Client: The site mixes acidic glutamates with an aromatic ring, a proline and a glycine-rich loop, so a binder has to handle charge, oily surface and bare backbone side by side. The protein is a putative Se/S carrier protein-like domain-containing protein from Syntrophomonadaceae.

Target sequence: MNNELITINEFYLFTFVSTSHALKAEKVLKNAGGEFIMIPTLREISSSCGLSIKIAPPFLKEYQELFKENKVALAGTYYVTKEQGKNLVRKLDA

Starting nanobody, numbered sequentially along the chain: DVQLQASGGGSVQAGGSLRLSCVASQNISSFQLLGWYRQVPGSQRERVALILRDNPFYAGSVEGRFTISRDNAKNSIYLQMNNLKPEDSAVYYCRAAGLSEYWGQGTQVTVSS

In silico complex, binder last:
């Protein structure tokens, strides 16, 4: 799963208000057994925190709930697809 | 494509029990998320119980009454529902998810007072 997650062309990306919250999110997902990758925040995204969490699309709602329950402060959530080798990024509401 | 077949629903009086089953057409051990969700008409589908990797999680309204389990040899996911309440009446859907997600067709549970 993790190797396949690295190469997927359609995914969600969580950004955080701080590095502290990115690391908190990492701990929350590890404890829950959730699969994810910590990556540098994509260049297409304006963010004060340079760390982001990439996930496979089916886990979006479950991970959002885990972050809410554990008071992880997100800066944003983004839907990302790749077209012609470029990232197309759409910010999700709320 | 993975196909999920849900069964075991029915009508039962409050306080009764039902066991839901969900049989997958492929090996379920490869999915990181196995779960049961429910929906009443006009509402969004809600989480009931799930296994994320090896960790079970339950909605607060069913904790202590419902138990999710799996049998990898039978490619099956189960939901044991005890002490059923009228509020548990819904269509129940099983789910298997990893890079992609798959849903069962649903099975109706009706709990009369």
């Amino acid at each position: 799963m993790n190797n396949e997650l690295i190469t997927i062309n359609e995914f969600y990306l969580f950004t955080f208000v701080s590095t502290s919250h990115a690391l908190k999110a990492e701990k929350v997902l590890k404890n829950a057994g959730g699969e994810f990758i910590m990556i540098p925040t994509l260049r297409e995204i304006s963010s004060s925190c340079g760390l982001s969490i990439k996930i496979a699309p089916p886990f979006l709602k479950e991970y959002q709930e885990l972050f809410k329950e554990n008071k992880v402060a997100l800066a944003g959530t983004y839907y990302v697809t790749k077209e012609q080798g470029k990232n197309l990024v759409r910010k999700l509401d709320a | 494509d993975v196909q999920l077949q849900a069964s075991g629903g029915g009508s039962v009086q409050a306080g009764g029990s039902l066991r839901l089953s969900c049989v997958a057409s492929q090996n379920i051990s490869s999915f990181q998320l196995l779960g049961w969700y429910r929906q009443v008409p006009g509402s969004q589908r809600e989480r009931v119980a799930l296994i994320l990797r090896d960790n079970p999680f339950y909605a607060g309204s069913v904790e202590g009454r419902f138990t999710i389990s799996r049998d990898n040899a039978k490619n099956s996911i189960y939901l044991q529902m005890n002490n059923l309440k009228p509020e548990d009446s819904a269509v129940y859907y099983c789910r298997a998810a990893g890079l992609s997600e798959y849903w069962g067709q649903g099975t109706q549970v009706t709990v009369s007072s």

Consultant: Every structure and binding verdict here is a prediction from a modelled interface, not a measurement.

Client: The binder's Asn55, in CDR2, hydrogen-bonds to the backbone of target Ala32. Would I regret ordering asparagine 55 to histidine?

Consultant: Probably; predicted binding gets far worse. The mutant has no reliable placement on the target. The ring may be unable to reproduce the amide's hydrogen-bond geometry.

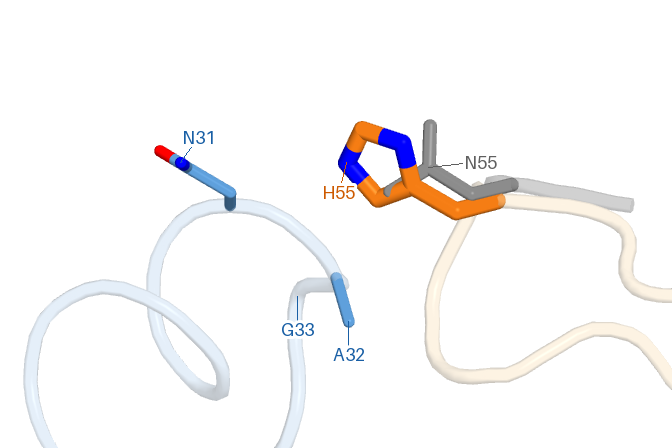
Asparagine 55 to histidine near target Asn31, Ala32 and Gly33, with the old side chain gray, the new one orange and target residues blue. In every panel, a dashed line is a polar contact in that particular model; only those that persist from model to model count as bonds in the text.

Client: Binder Ala97, in CDR3, only grazes target Pro58 and Phe59. Rate alanine 97 to isoleucine: helps, hurts or neutral?

Consultant: It hurts predicted binding badly, and no trustworthy complex emerges. Light contact need not mean spare room, and a branched side chain may crowd those rings.

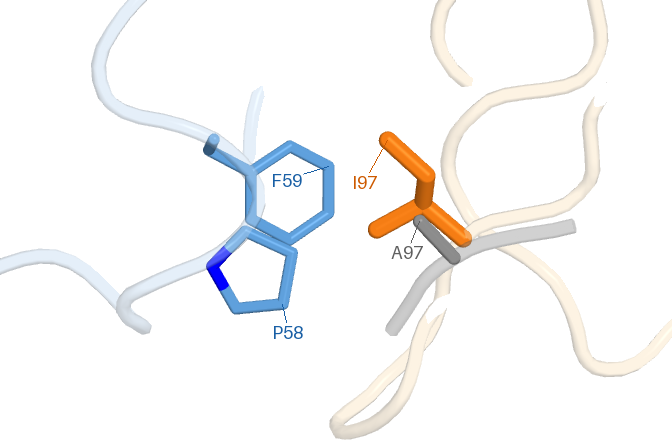
Alanine 97 to isoleucine beside target Pro58 and Phe59.

Client: Binder Leu52, in CDR2, lies against target Ala32, Gly33, Gly34 and Phe59. Does leucine 52 to tyrosine make it stick better?

Consultant: No, predicted binding is much worse, with the binder's position left uncertain. Leucine probably fits a space too tight for a rigid phenol.

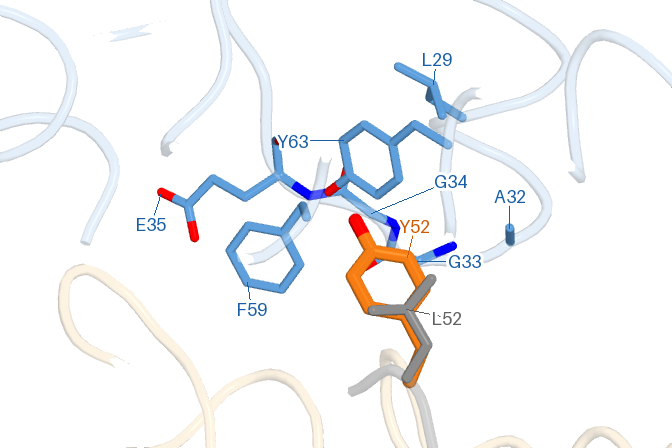
Leucine 52 to tyrosine, laid onto the earlier design's pose, near target Ala32, Gly33, Gly34 and Phe59.

Client: Back to binder Asn55 and its bond to target Ala32. Is asparagine 55 to aspartate a downgrade?

Consultant: Yes, a large predicted downgrade, without a dependable pose. Aspartate keeps the shape but cannot donate a hydrogen bond, and its charge may be unwelcome on this acidic surface.

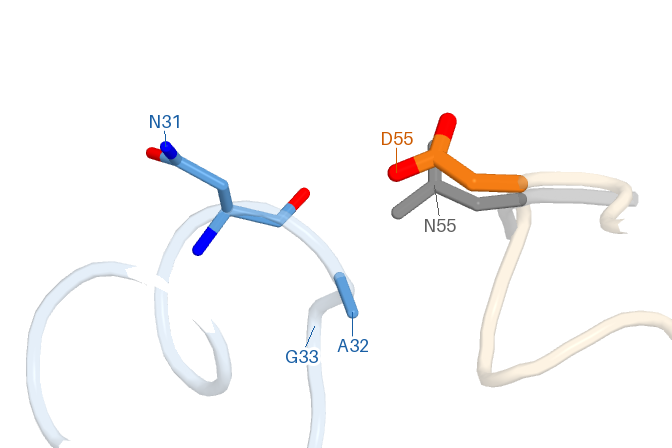
Asparagine 55 to aspartate near target Asn31, Ala32 and Gly33.

Client: Binder Gln32, in CDR1, rests on target Met1 and Phe59. Would glutamine 32 to asparagine change binding?

Consultant: Yes, it is predicted to bind more strongly. Asn32 hydrogen-bonds to the backbone of target Gly33 and Glu35 and touches Glu35 and Phe59. The shorter side chain seems to sit better against this loop. This becomes the best design so far.

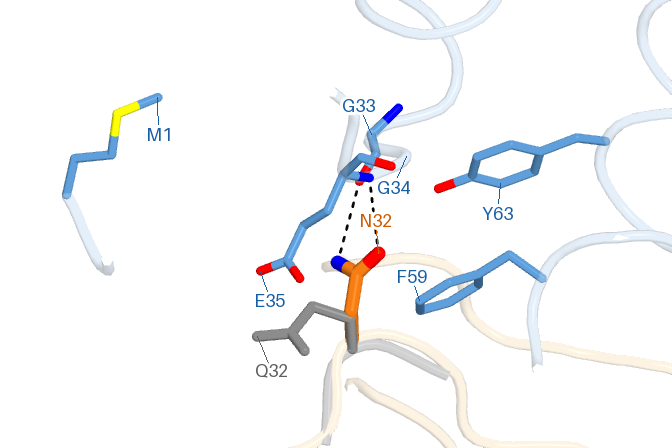
Glutamine 32 to asparagine among target Met1, Gly33, Glu35 and Phe59.

Client: Binder Gly98, in CDR3, just brushes target Ala56, Pro58 and Phe59. How does glycine 98 to arginine stack up against the best design so far?

Consultant: Ahead on predicted binding, so it carries forward. Arg98 forms a salt bridge with target Glu35, and binder Ala97 settles onto target Pro58, although binder Arg47 loses its salt bridge to target Glu69. A long, positive side chain plausibly suits this acidic patch.

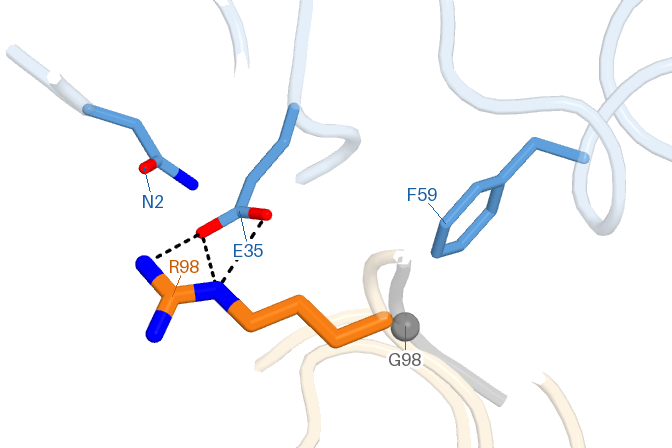
Glycine 98 to arginine near target Asn2, Glu35 and Phe59.

Client: Binder Arg53, in CDR2, now just leans on target Gly33. Would I regret arginine 53 to threonine?

Consultant: Not really; predicted binding is about unchanged. Thr53 keeps that contact and hydrogen-bonds to the same glycine's backbone, while binder Arg98 bonds to the backbone of target Met1. Arginine's charge appears dispensable here, but with no clear gain, Arg53 stays.

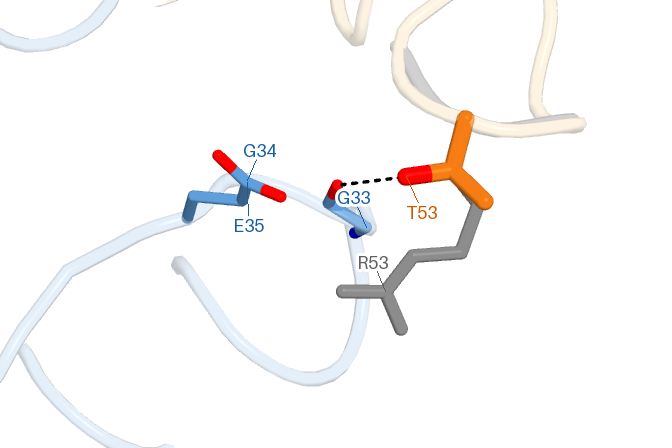
Arginine 53 to threonine beside target Gly33, Gly34 and Glu35.

Client: Binder Asn32 has those backbone hydrogen bonds and touches target Glu35 and Phe59. How would you rate asparagine 32 to isoleucine?

Consultant: Neutral, by prediction. Ile32 loses the hydrogen bonds yet still touches both residues. A compact fit may matter more than the bonds, or hydrophobic contact may compensate. Asn32 remains.

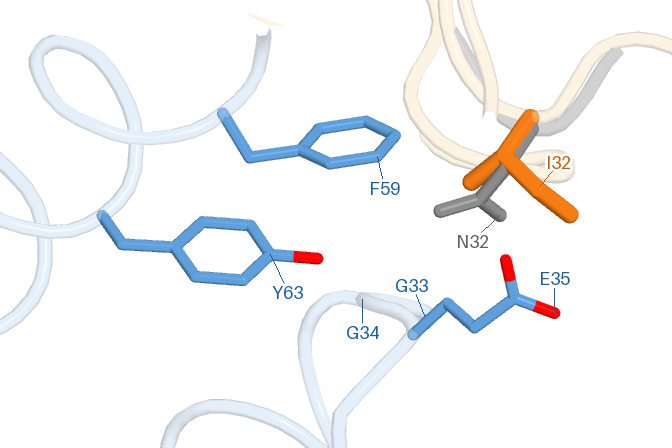
Asparagine 32 to isoleucine near target Gly33, Glu35 and Phe59.

Client: Binder Leu50, in CDR2, contacts target Glu62. Does leucine 50 to phenylalanine improve the grip?

Consultant: Yes, predicted binding improves. Phe50 lies against the same glutamate, and binder Arg47 now touches it too. The broader ring probably covers that side chain more fully. This mutant is now the best design so far.

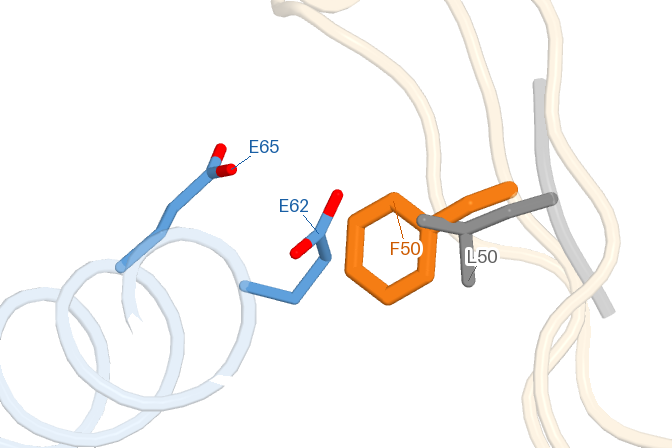
Leucine 50 to phenylalanine beside target Glu62 and Glu65.

Client: Binder Leu33, in CDR1, touches target Phe59 and Glu62. Should leucine 33 to phenylalanine count as a downgrade?

Consultant: Yes, a predicted downgrade. Phe33 keeps both contacts, and binder Leu52 trades target Tyr63 for Gly33. Binder Asn32, however, loses target Phe59 and its bond to the Glu35 backbone. The extra bulk seems to displace its neighbours.

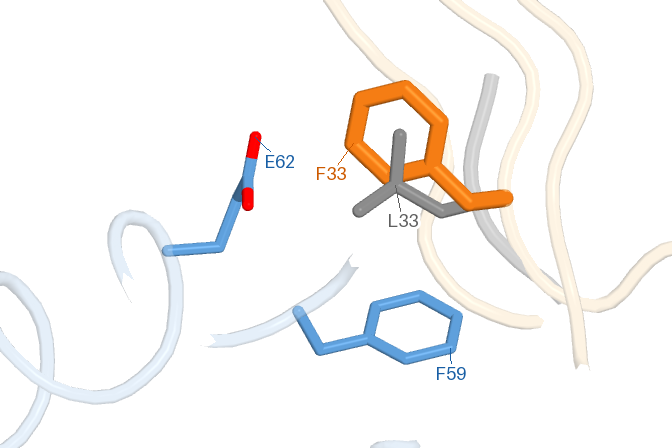
Leucine 33 to phenylalanine against target Phe59 and Glu62.

Client: Take the same Leu33, between target Phe59 and Glu62. Would leucine 33 to alanine bind any differently?

Consultant: Yes, more weakly in the model. Ala33 reaches only Phe59. Binder Asn32 suffers the same losses, and binder Asn55 fits less closely against target Ala32. With larger and smaller both losing, leucine's size looks well matched.

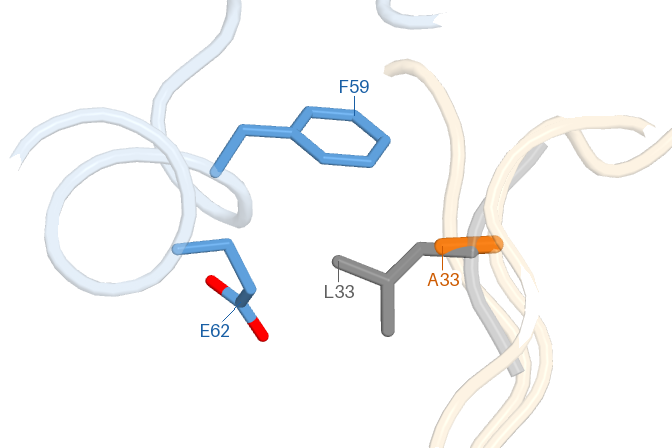
Leucine 33 to alanine against target Phe59 and Glu62.

Client: Binder Asn55 both touches target Ala32 and bonds to its backbone. Where does asparagine 55 to tyrosine stand against the best design so far?

Consultant: Behind it in predicted binding. Tyr55 lies across target Ala32 and Gly33, but the hydrogen bond is gone. As histidine and aspartate also suggest, a small neutral amide seems hard to replace here.

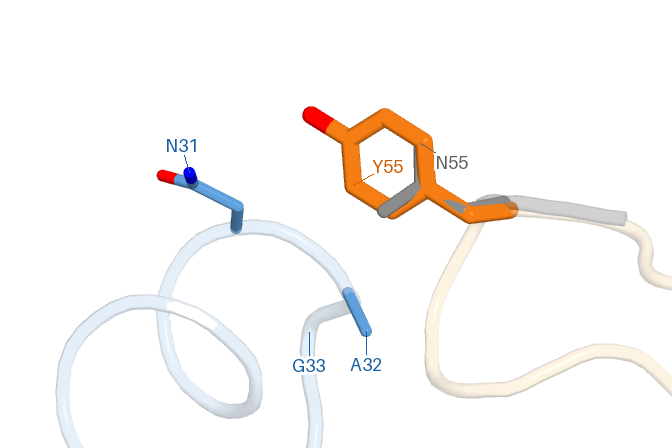
Asparagine 55 to tyrosine near target Asn31, Ala32 and Gly33.

Client: Binder Ala97 sits against target Pro58. Is alanine 97 to lysine an order I'd regret?

Consultant: Probably; predicted binding falls sharply, and the model finds no convincing arrangement. Taken with isoleucine, that suggests too little room, whether the side chain is oily or charged.

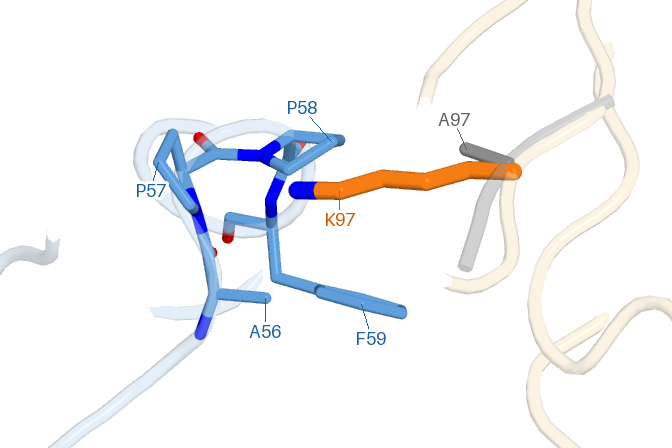
Alanine 97 to lysine, laid onto the earlier design's pose, near target Ala56, Pro57, Pro58 and Phe59.

Client: Binder Leu99, in CDR3, covers target Glu4 and Ile8. Does leucine 99 to tyrosine help, hurt or neither?

Consultant: It is predicted to be neutral. Tyr99 hydrogen-bonds to target Asn2 and touches Asn2, Glu4 and Leu5. It gives up Ile8, and binder Arg98 loses the salt bridge it now makes with target Glu4. Gains and losses apparently cancel, so Leu99 stays.

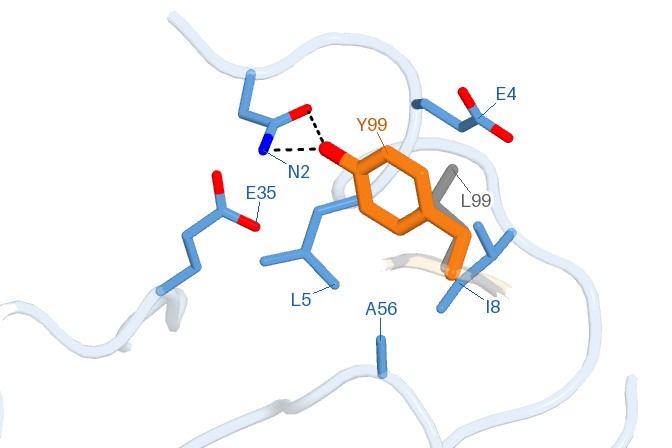
Leucine 99 to tyrosine among target Asn2, Glu4, Leu5 and Ile8.

Client: With that same Leu99 on target Glu4 and Ile8, does leucine 99 to glycine make the binder stick better?

Consultant: No, it worsens predicted binding. Gly99 hardly reaches target Glu4 and Pro58. Binder Asn32 exchanges its backbone bonds for one to the side chain of target Glu35, and binder Ala97 comes off Pro58. Glycine removes contact surface and may loosen the loop.

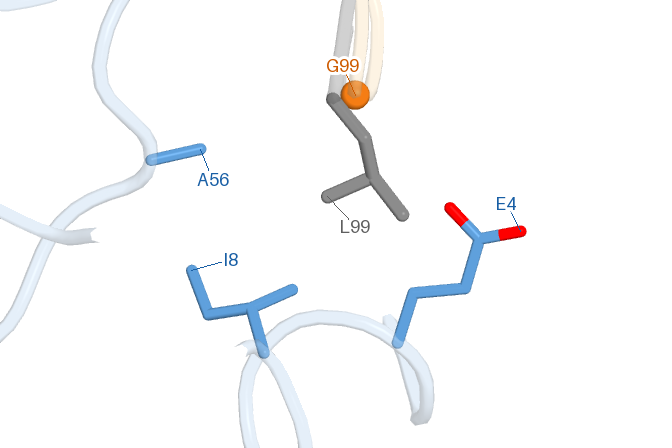
Leucine 99 to glycine near target Glu4, Ile8 and Ala56.

Client: Binder Leu33 still contacts target Phe59 and Glu62. Is leucine 33 to arginine a step down?

Consultant: Yes, a steep predicted drop, with no credible binding pose. Despite the nearby glutamate, a long, charged side chain probably cannot fit a space suited to leucine.

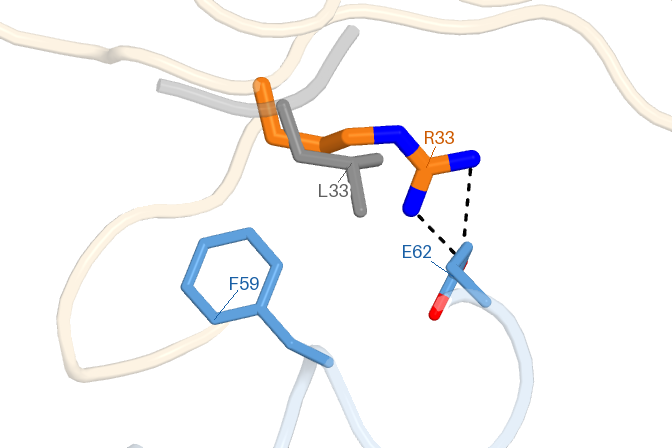
Leucine 33 to arginine beside target Phe59 and Glu62.

Client: Which design comes out best overall?

Consultant: The one combining three swaps: glutamine 32 to asparagine, glycine 98 to arginine and leucine 50 to phenylalanine. It is predicted to bind far better than the start, with a confidently modelled interface.

Final sequence: DVQLQASGGGSVQAGGSLRLSCVASQNISSFNLLGWYRQVPGSQRERVAFILRDNPFYAGSVEGRFTISRDNAKNSIYLQMNNLKPEDSAVYYCRAARLSEYWGQGTQVTVSS

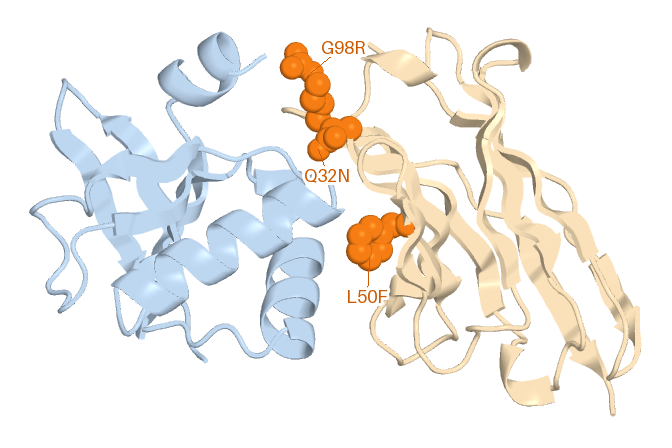
The whole final complex, with the target pale blue, the binder pale orange and side chains that differ from the start as orange spheres.

Client: So what does this target want from a binder?

Consultant: The predictions favor close-fitting hydrophobic residues around target Phe59 and Pro58: leucines at binder positions 33 and 52, and a small alanine at 97. Along the target loop, they favor a compact asparagine or isoleucine at binder 32 and asparagine at 55, bonded to target Ala32. Binder 53 accepts arginine or threonine.

Target Glu62 is covered by binder Phe50 and held by binder Tyr37 and Arg95, though those two are untested by swaps. Arginine at binder 98 can reach target Glu35 or Glu4, and 99 wants a substantial side chain such as leucine or tyrosine.

The predictions argue against extra bulk at binder 33, 52 and 97, shrinking 33 or 99, and losing the amide at 55. Positive charge is favored where it has room to reach a glutamate, and disfavored in the tight positions 33 and 97.